Editing a nanobody against a Bacillales acyl-CoA thioester hydrolase

The target is acyl-CoA thioester hydrolase from Bacillales: MSGVTYELSVQWGDTDAAGIVYYPNYYKWMDQATHNFFKSIEFATSRLMKEEQIGLPLLETRCNFFQPLVFEDPFIISTTVIEIRDKVFQLSHRFYKESELVAEGSEVRAWTSFEGNKPKAVSIPGVVREKMVIA

The starting nanobody, numbered sequentially along its chain, is: QVQLVESGGGSVQAGGSLRLSCAASGVISILSDMGWFRQAPGKQREFVAAIMLESGDTYYADSVKGRFTITRDNAKNTMYLQMDSLKPEDTAVYYCNALDLGGDLSLSYYWGQGTQVTVSS

This is the structural model for those sequences.
Amino acid sequence: MSGVTYELSVQWGDTDAAGIVYYPNYYKWMDQATHNFFKSIEFATSRLMKEEQIGLPLLETRCNFFQPLVFEDPFIISTTVIEIRDKVFQLSHRFYKESELVAEGSEVRAWTSFEGNKPKAVSIPGVVREKMVIA
Amino acid sequence: QVQLVESGGGSVQAGGSLRLSCAASGVISILSDMGWFRQAPGKQREFVAAIMLESGDTYYADSVKGRFTITRDNAKNTMYLQMDSLKPEDTAVYYCNALDLGGDLSLSYYWGQGTQVTVSS
Repeated sequence: MSGVTYELSVQWGDTDAAGIVYYPNYYKWMDQATHNFFKSIEFATSRLMKEEQIGLPLLETRCNFFQPLVFEDPFIISTTVIEIRDKVFQLSHRFYKESELVAEGSEVRAWTSFEGNKPKAVSIPGVVREKMVIA
Repeated sequence: QVQLVESGGGSVQAGGSLRLSCAASGVISILSDMGWFRQAPGKQREFVAAIMLESGDTYYADSVKGRFTITRDNAKNTMYLQMDSLKPEDTAVYYCNALDLGGDLSLSYYWGQGTQVTVSS
């Protein structure tokens, strides 16, 4: 399994009245997996903002659900890079419980400078692109 | 609105060459990058080559590095893919693609109709 893994377990508050994960939590977890991905390639999102005034706003996201997760289920999210354009990239997030794919989603994000008065998409630096391709 | 019109596909023997063209029209000043993708029968569409319109930087799939060259003619708003040393594995429908990322971060993808490339052994 290629990609960067992020390990989690379902907490009581992640579930709904039917005892399964309330769907918005998958999107919260994909966002966390993205932060974990960039930390693992030495470009933590907090560092990007603090030192470079770069943020990664979400442009599009989706998730398909195949099997439910329940309270105390351990699971992992495997994050891979689907595509890197000039200023935009797309990540895949695959959710596994006991080696079974239970959900799969993606995020499209822009490499965005907040140095000015308005956010502006800018080219992904070559050094970042290289690290994203290797991961 | 951007329109992409491809041309230059056809049939060649292995070892031969073809040059694909992609003419862009409409509001093209806001495009961030352009490129080529291909899809062989029974396979998923795969990346071939891209050019970043601001920097001129180019990127290639490993399977085509050293054989294919992407270039752009800004005066004609046309992107080219020179395909040399063609192999039967290069047989596919080739699609031109462009990404428009507006100042408000609105995202638009544009695709051409596709042009067939067939390489016989």

However plausible they look, all structures and binding effects here are computed, not measured.

1. The first edit is L to S at position 99 in CDR3, where leucine rests against target R85 and V88. Predicted affinity is far lower. Serine only grazes R85, and binder S32 and E54 lose their contacts with target K87. In this setting, nothing seems to make up for the missing packing.

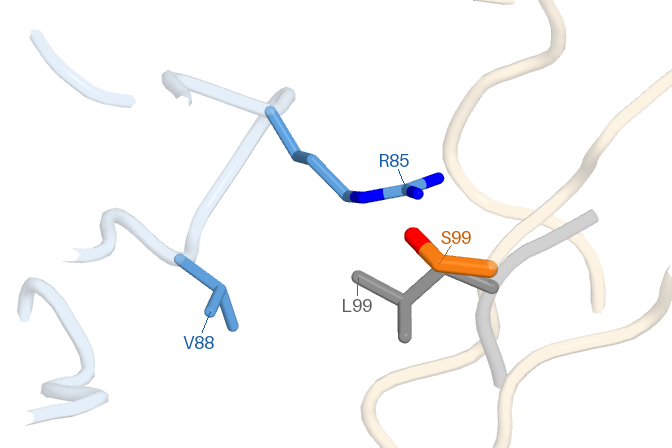
L to S at position 99, with the old side chain gray, the new one orange and target R85 and V88 blue. These views use one predicted model apiece and draw its polar contacts as dashes; some don't hold up in repeat predictions, and the text doesn't count them.

2. Next is Y to P at position 59 in CDR2, whose tyrosine lies against target R129. Computed binding goes down sharply. Proline makes no lasting target contact, and its restricted backbone may also distort this stretch of the nanobody.

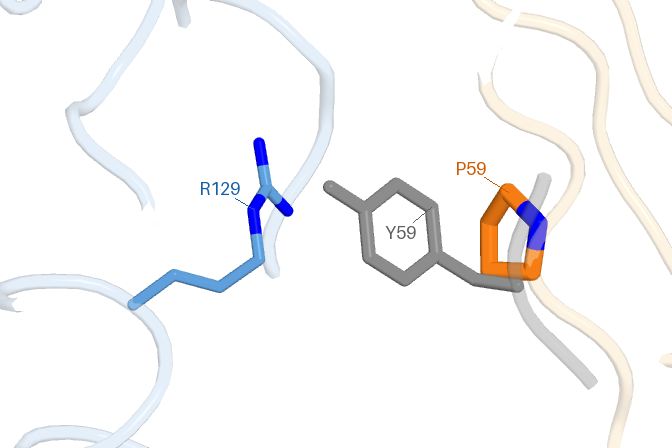
Y to P at position 59, beside target R129.

3. This variant combines S to G at position 32, E to D at 54 and Y to V at 109. Binder S32 touches target K87, E54 forms a salt bridge with that lysine near target D86, and Y109 brushes target R85, V88 and V108. The set is expected to hurt badly. No reliable pose emerges, so contacts cannot tell us which edit is responsible.

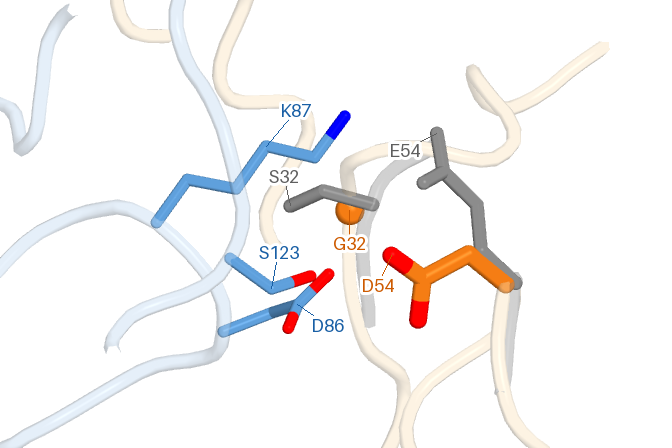
E to D at position 54 and S to G at 32, overlaid on the earlier pose near target D86, K87 and S123.

4. Three CDR3 edits come together: N to T at position 97, G to A at 103 and L to G at 105. The asparagine hydrogen-bonds to target R85, the glycine skims target P119, and the leucine sits against target P57, L59 and A121. This variant is predicted to bind much more weakly. Its placement is uncertain, though removing both an amide and a hydrophobic side chain is a plausible cause.

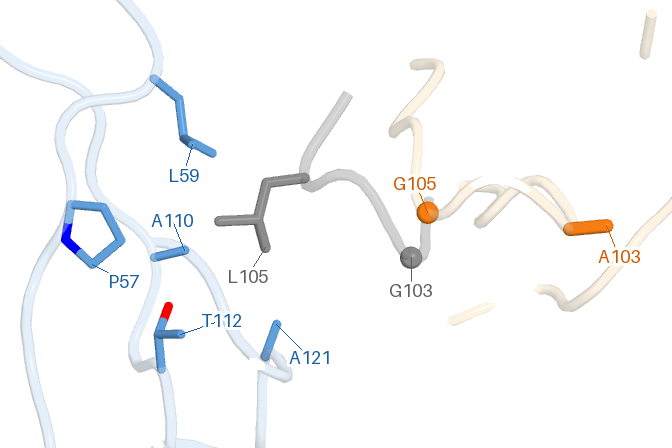
L to G at position 105 and G to A at 103, overlaid on the earlier pose near target P57, L59 and A121.

5. The edit is L to I at position 101, a CDR3 residue touching target V88 and A121. Predicted affinity is higher, and this becomes the working design. Isoleucine keeps both contacts and adds target K87. It is similarly hydrophobic but branches closer to the backbone, a shape that probably fits this spot better.

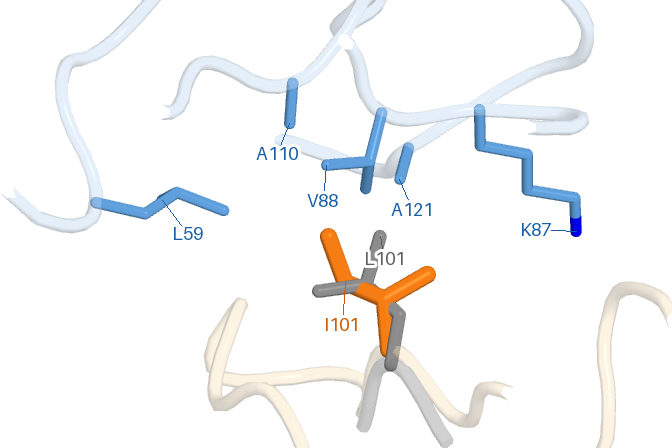
L to I at position 101, among target K87, V88 and A121.

6. S to D at position 32 in CDR1 is paired with L to V at 105. The serine contacts target K87, and the leucine contacts target L59 and A121. Computed binding goes down. Binder D32 takes over the K87 salt bridge from E54 but sits near the negative target D86, while V105 hardly reaches the surface. Binder Y59 also loses target R129. Lost packing may outweigh the contacts gained elsewhere.

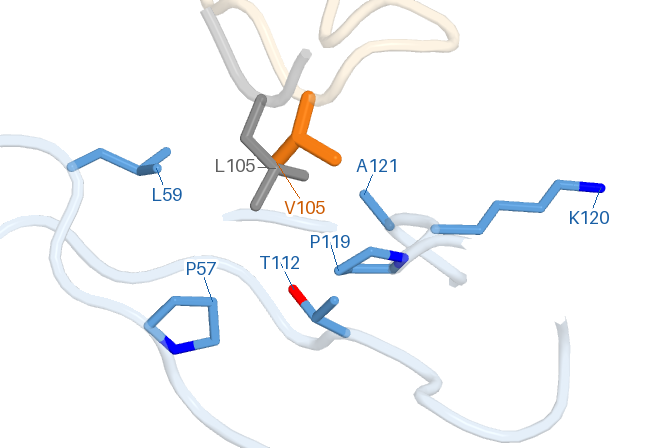
L to V at position 105, facing target L59, P119 and A121.

7. Here the edits are M to E at position 52, E to K at 54 and L to F at 105. The methionine leans on target D86, the glutamate pairs with target K87, and the leucine meets target L59 and A121. Predicted affinity is much lower, and there is no dependable pose. Repulsion is possible, with an acid now near D86 and a lysine near K87, as is crowding by phenylalanine.

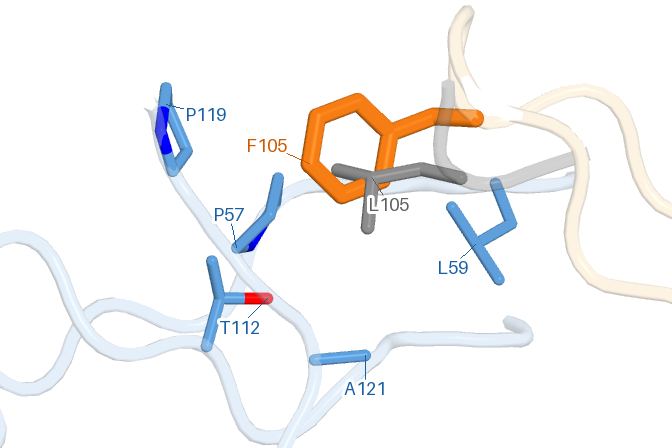
L to F at position 105, overlaid on the earlier pose near target L59 and A121.

8. This variant has S to D at position 32, Y to S at 59 and L to S at 99. On the target, the serine touches K87, the tyrosine R129, and the leucine R85 and V88. The combination is expected to help, and all three edits enter the working design. Binder D32 replaces E54 in the K87 salt bridge, S59 hydrogen-bonds to R129, and S99 just brushes R85. Framework F37 and F47 now meet target E83, and binder M52 reaches R85. Since serine at 99 is predicted to hurt alone, the edits probably depend on their context, perhaps letting the nanobody settle differently.

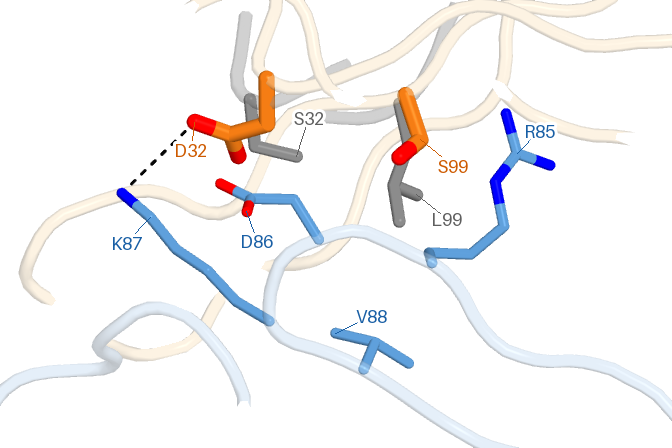
S to D at position 32 and L to S at 99, beside target R85, D86, K87 and V88.

9. The edit is M to F at position 52, where methionine now contacts target R85, D86 and R129. The variant is predicted to bind more weakly. Phenylalanine keeps all three partners, but binder F47 and Y109 both lose target E83. The rigid ring may shift the interface at their expense, despite a new salt bridge from binder D57 to R129.

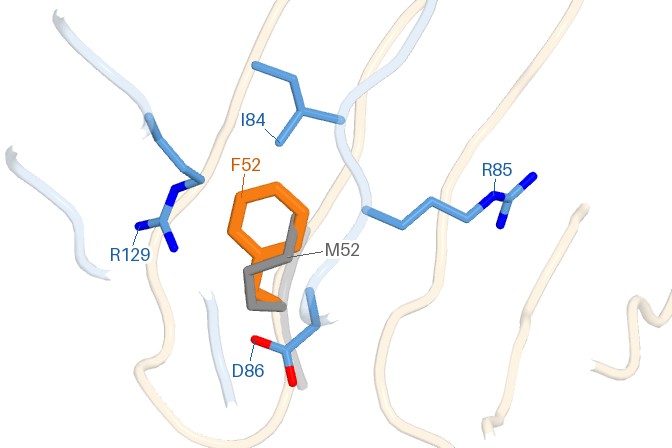
M to F at position 52, with target I84, R85, D86 and R129.

10. Next come L to N at position 105, L to V at 107 and Y to W at 109. On the target, the first leucine touches T112 and A121, the second touches L59 and V88, and the tyrosine hydrogen-bonds to E83. Computed binding goes down steeply. Asparagine hydrogen-bonds to T112 and the A121 backbone, valine scarcely reaches L59, and tryptophan trades the E83 bond for contact with target R85. The new polar bonds apparently cannot repay those losses.

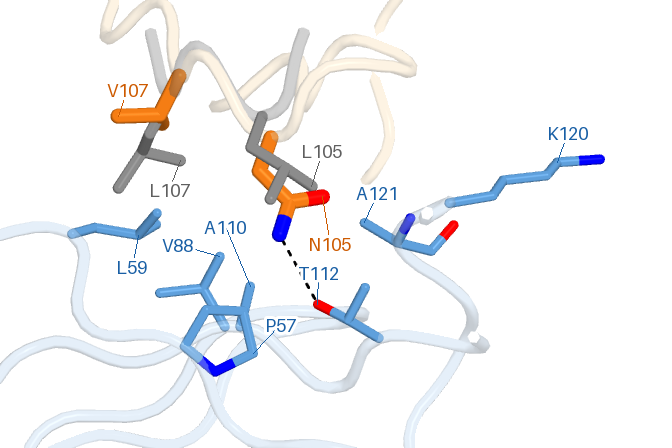
L to N at position 105 and L to V at 107, near target L59, V88, T112 and A121.

11. The edits are A to I at position 98, S to N at 99 and I to Q at 101. The first two residues lightly touch target R85, while binder I101 nestles against target K87, V88 and A121. Together they are expected to hurt a great deal. The complex cannot be modelled with confidence, but polar glutamine may suit that largely hydrophobic spot poorly.

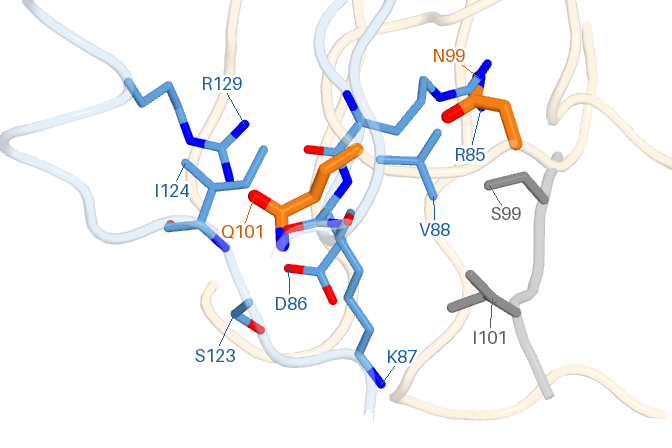
I to Q at position 101 and S to N at 99, overlaid on the earlier pose near target R85, K87 and V88.

12. G to D at position 103 alters a residue that only skims target P119. Predicted affinity is about the same, so the working design keeps glycine. Aspartate makes the same faint contact, suggesting that its charge stays mostly in solvent.

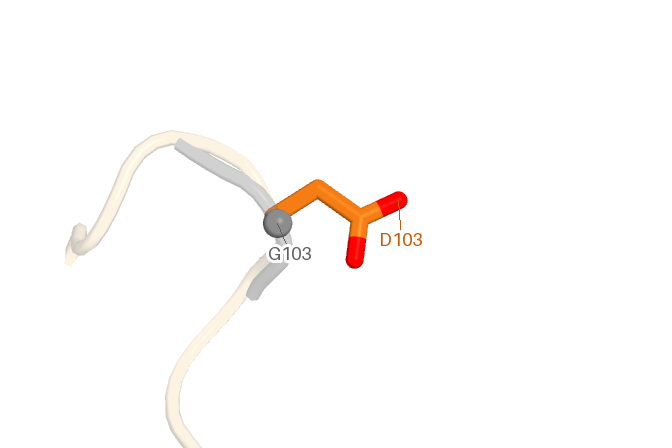
G to D at position 103, with no target residue close enough to draw.

13. S to G at position 59 removes a hydroxyl that hydrogen-bonds to target R129. Computed binding is essentially unchanged, and serine stays. Glycine merely grazes target I134, so the lost bond seems to be worth little. This also points to proline's backbone constraint as a likely problem in variant 2.

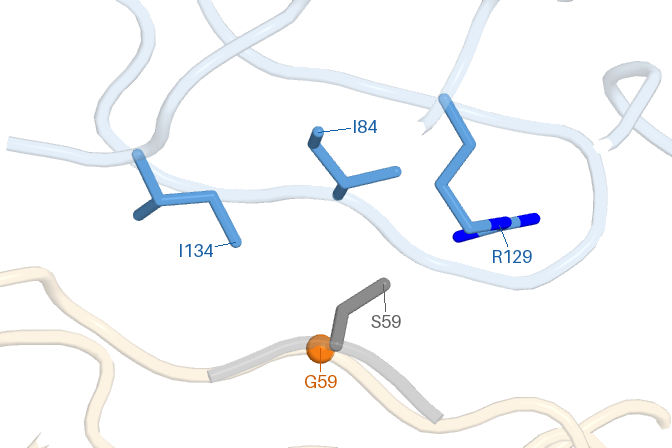
S to G at position 59, near target I84, R129 and I134.

14. The edit is S to F at position 99, where serine has only a glancing contact with target R85. Predicted affinity is lower. The ring presses against target R85 and V88, but binder L107 loses V88, and binder Y109 switches its hydrogen bond from target E83 to E60. The added bulk probably displaces useful neighbors.

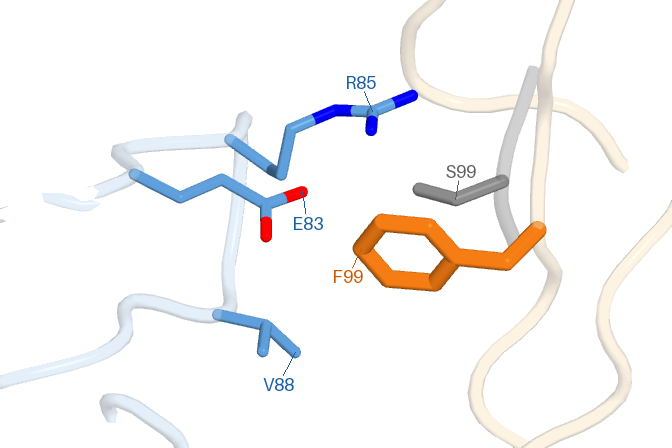
S to F at position 99, beside target E83, R85 and V88.

15. This variant joins M to A at position 52, L to E at 105 and Y to M at 109. On the target, methionine contacts R85, D86 and R129, leucine contacts T112 and A121, and tyrosine bonds to E83. It is predicted to bind more weakly. Alanine retains only D86, glutamate moves to target P119, and the E83 hydrogen bond disappears. Any of these changes could contribute.

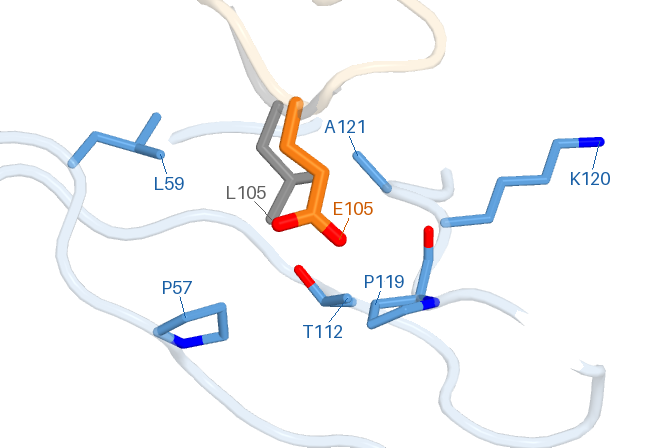
L to E at position 105, near target T112, P119 and A121.

16. M to F at position 52 comes with S to K at 108. The methionine lies against target R85, D86 and R129, and the serine has no stable target partner. Computed binding goes up, and both edits join the working design. Phenylalanine adds target I84, binder S59 hydrogen-bonds to the I84 backbone, and binder D57 forms a salt bridge with R129. Only K108 separates this binder from variant 9, so it makes the difference alongside F52. It has no lasting target contact, however, and the mechanism is unclear.

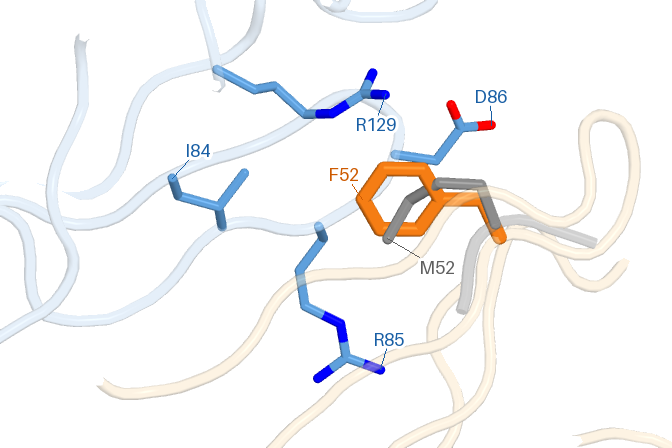
M to F at position 52, among target I84, R85, D86 and R129.

The best design overall carries D32, F52, S59, S99, I101 and K108, has a confidently modelled interface, and is predicted to bind far more tightly than the start: QVQLVESGGGSVQAGGSLRLSCAASGVISILDDMGWFRQAPGKQREFVAAIFLESGDTSYADSVKGRFTITRDNAKNTMYLQMDSLKPEDTAVYYCNASDIGGDLSLKYYWGQGTQVTVSS

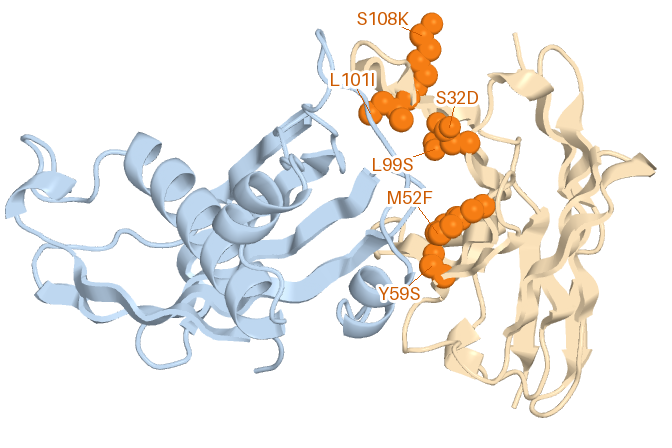
The whole final complex, with the target pale blue, the binder pale orange and side chains that differ from the start as orange spheres.

The predictions favor a binder that complements the target's stretch from E83 to V88. Binder aspartates at 32 and 33 pair with target K87 and R85, and binder N97 adds a hydrogen bond to R85, though none is edited alone. Binder F37, F47 and Y109 gather around target E83, and every variant that loses the tyrosine's bond there has lower predicted affinity. A large nonpolar side chain at binder position 52 covers target R85, D86 and R129, with phenylalanine favored only in company with K108.

In CDR3, the predictions favor aliphatic side chains, with I101, L105 and L107 lying across target L59, V88, T112 and A121. Once binder D32 and S59 are present, position 99 does better with serine than with phenylalanine. Position 59 tolerates glycine, and 103 tolerates aspartate. Avoid proline at 59, and be wary of shortening the CDR3 hydrophobic residues, making them polar, or putting an acid at 52 and a base at 54, although those last warnings rest on combined edits.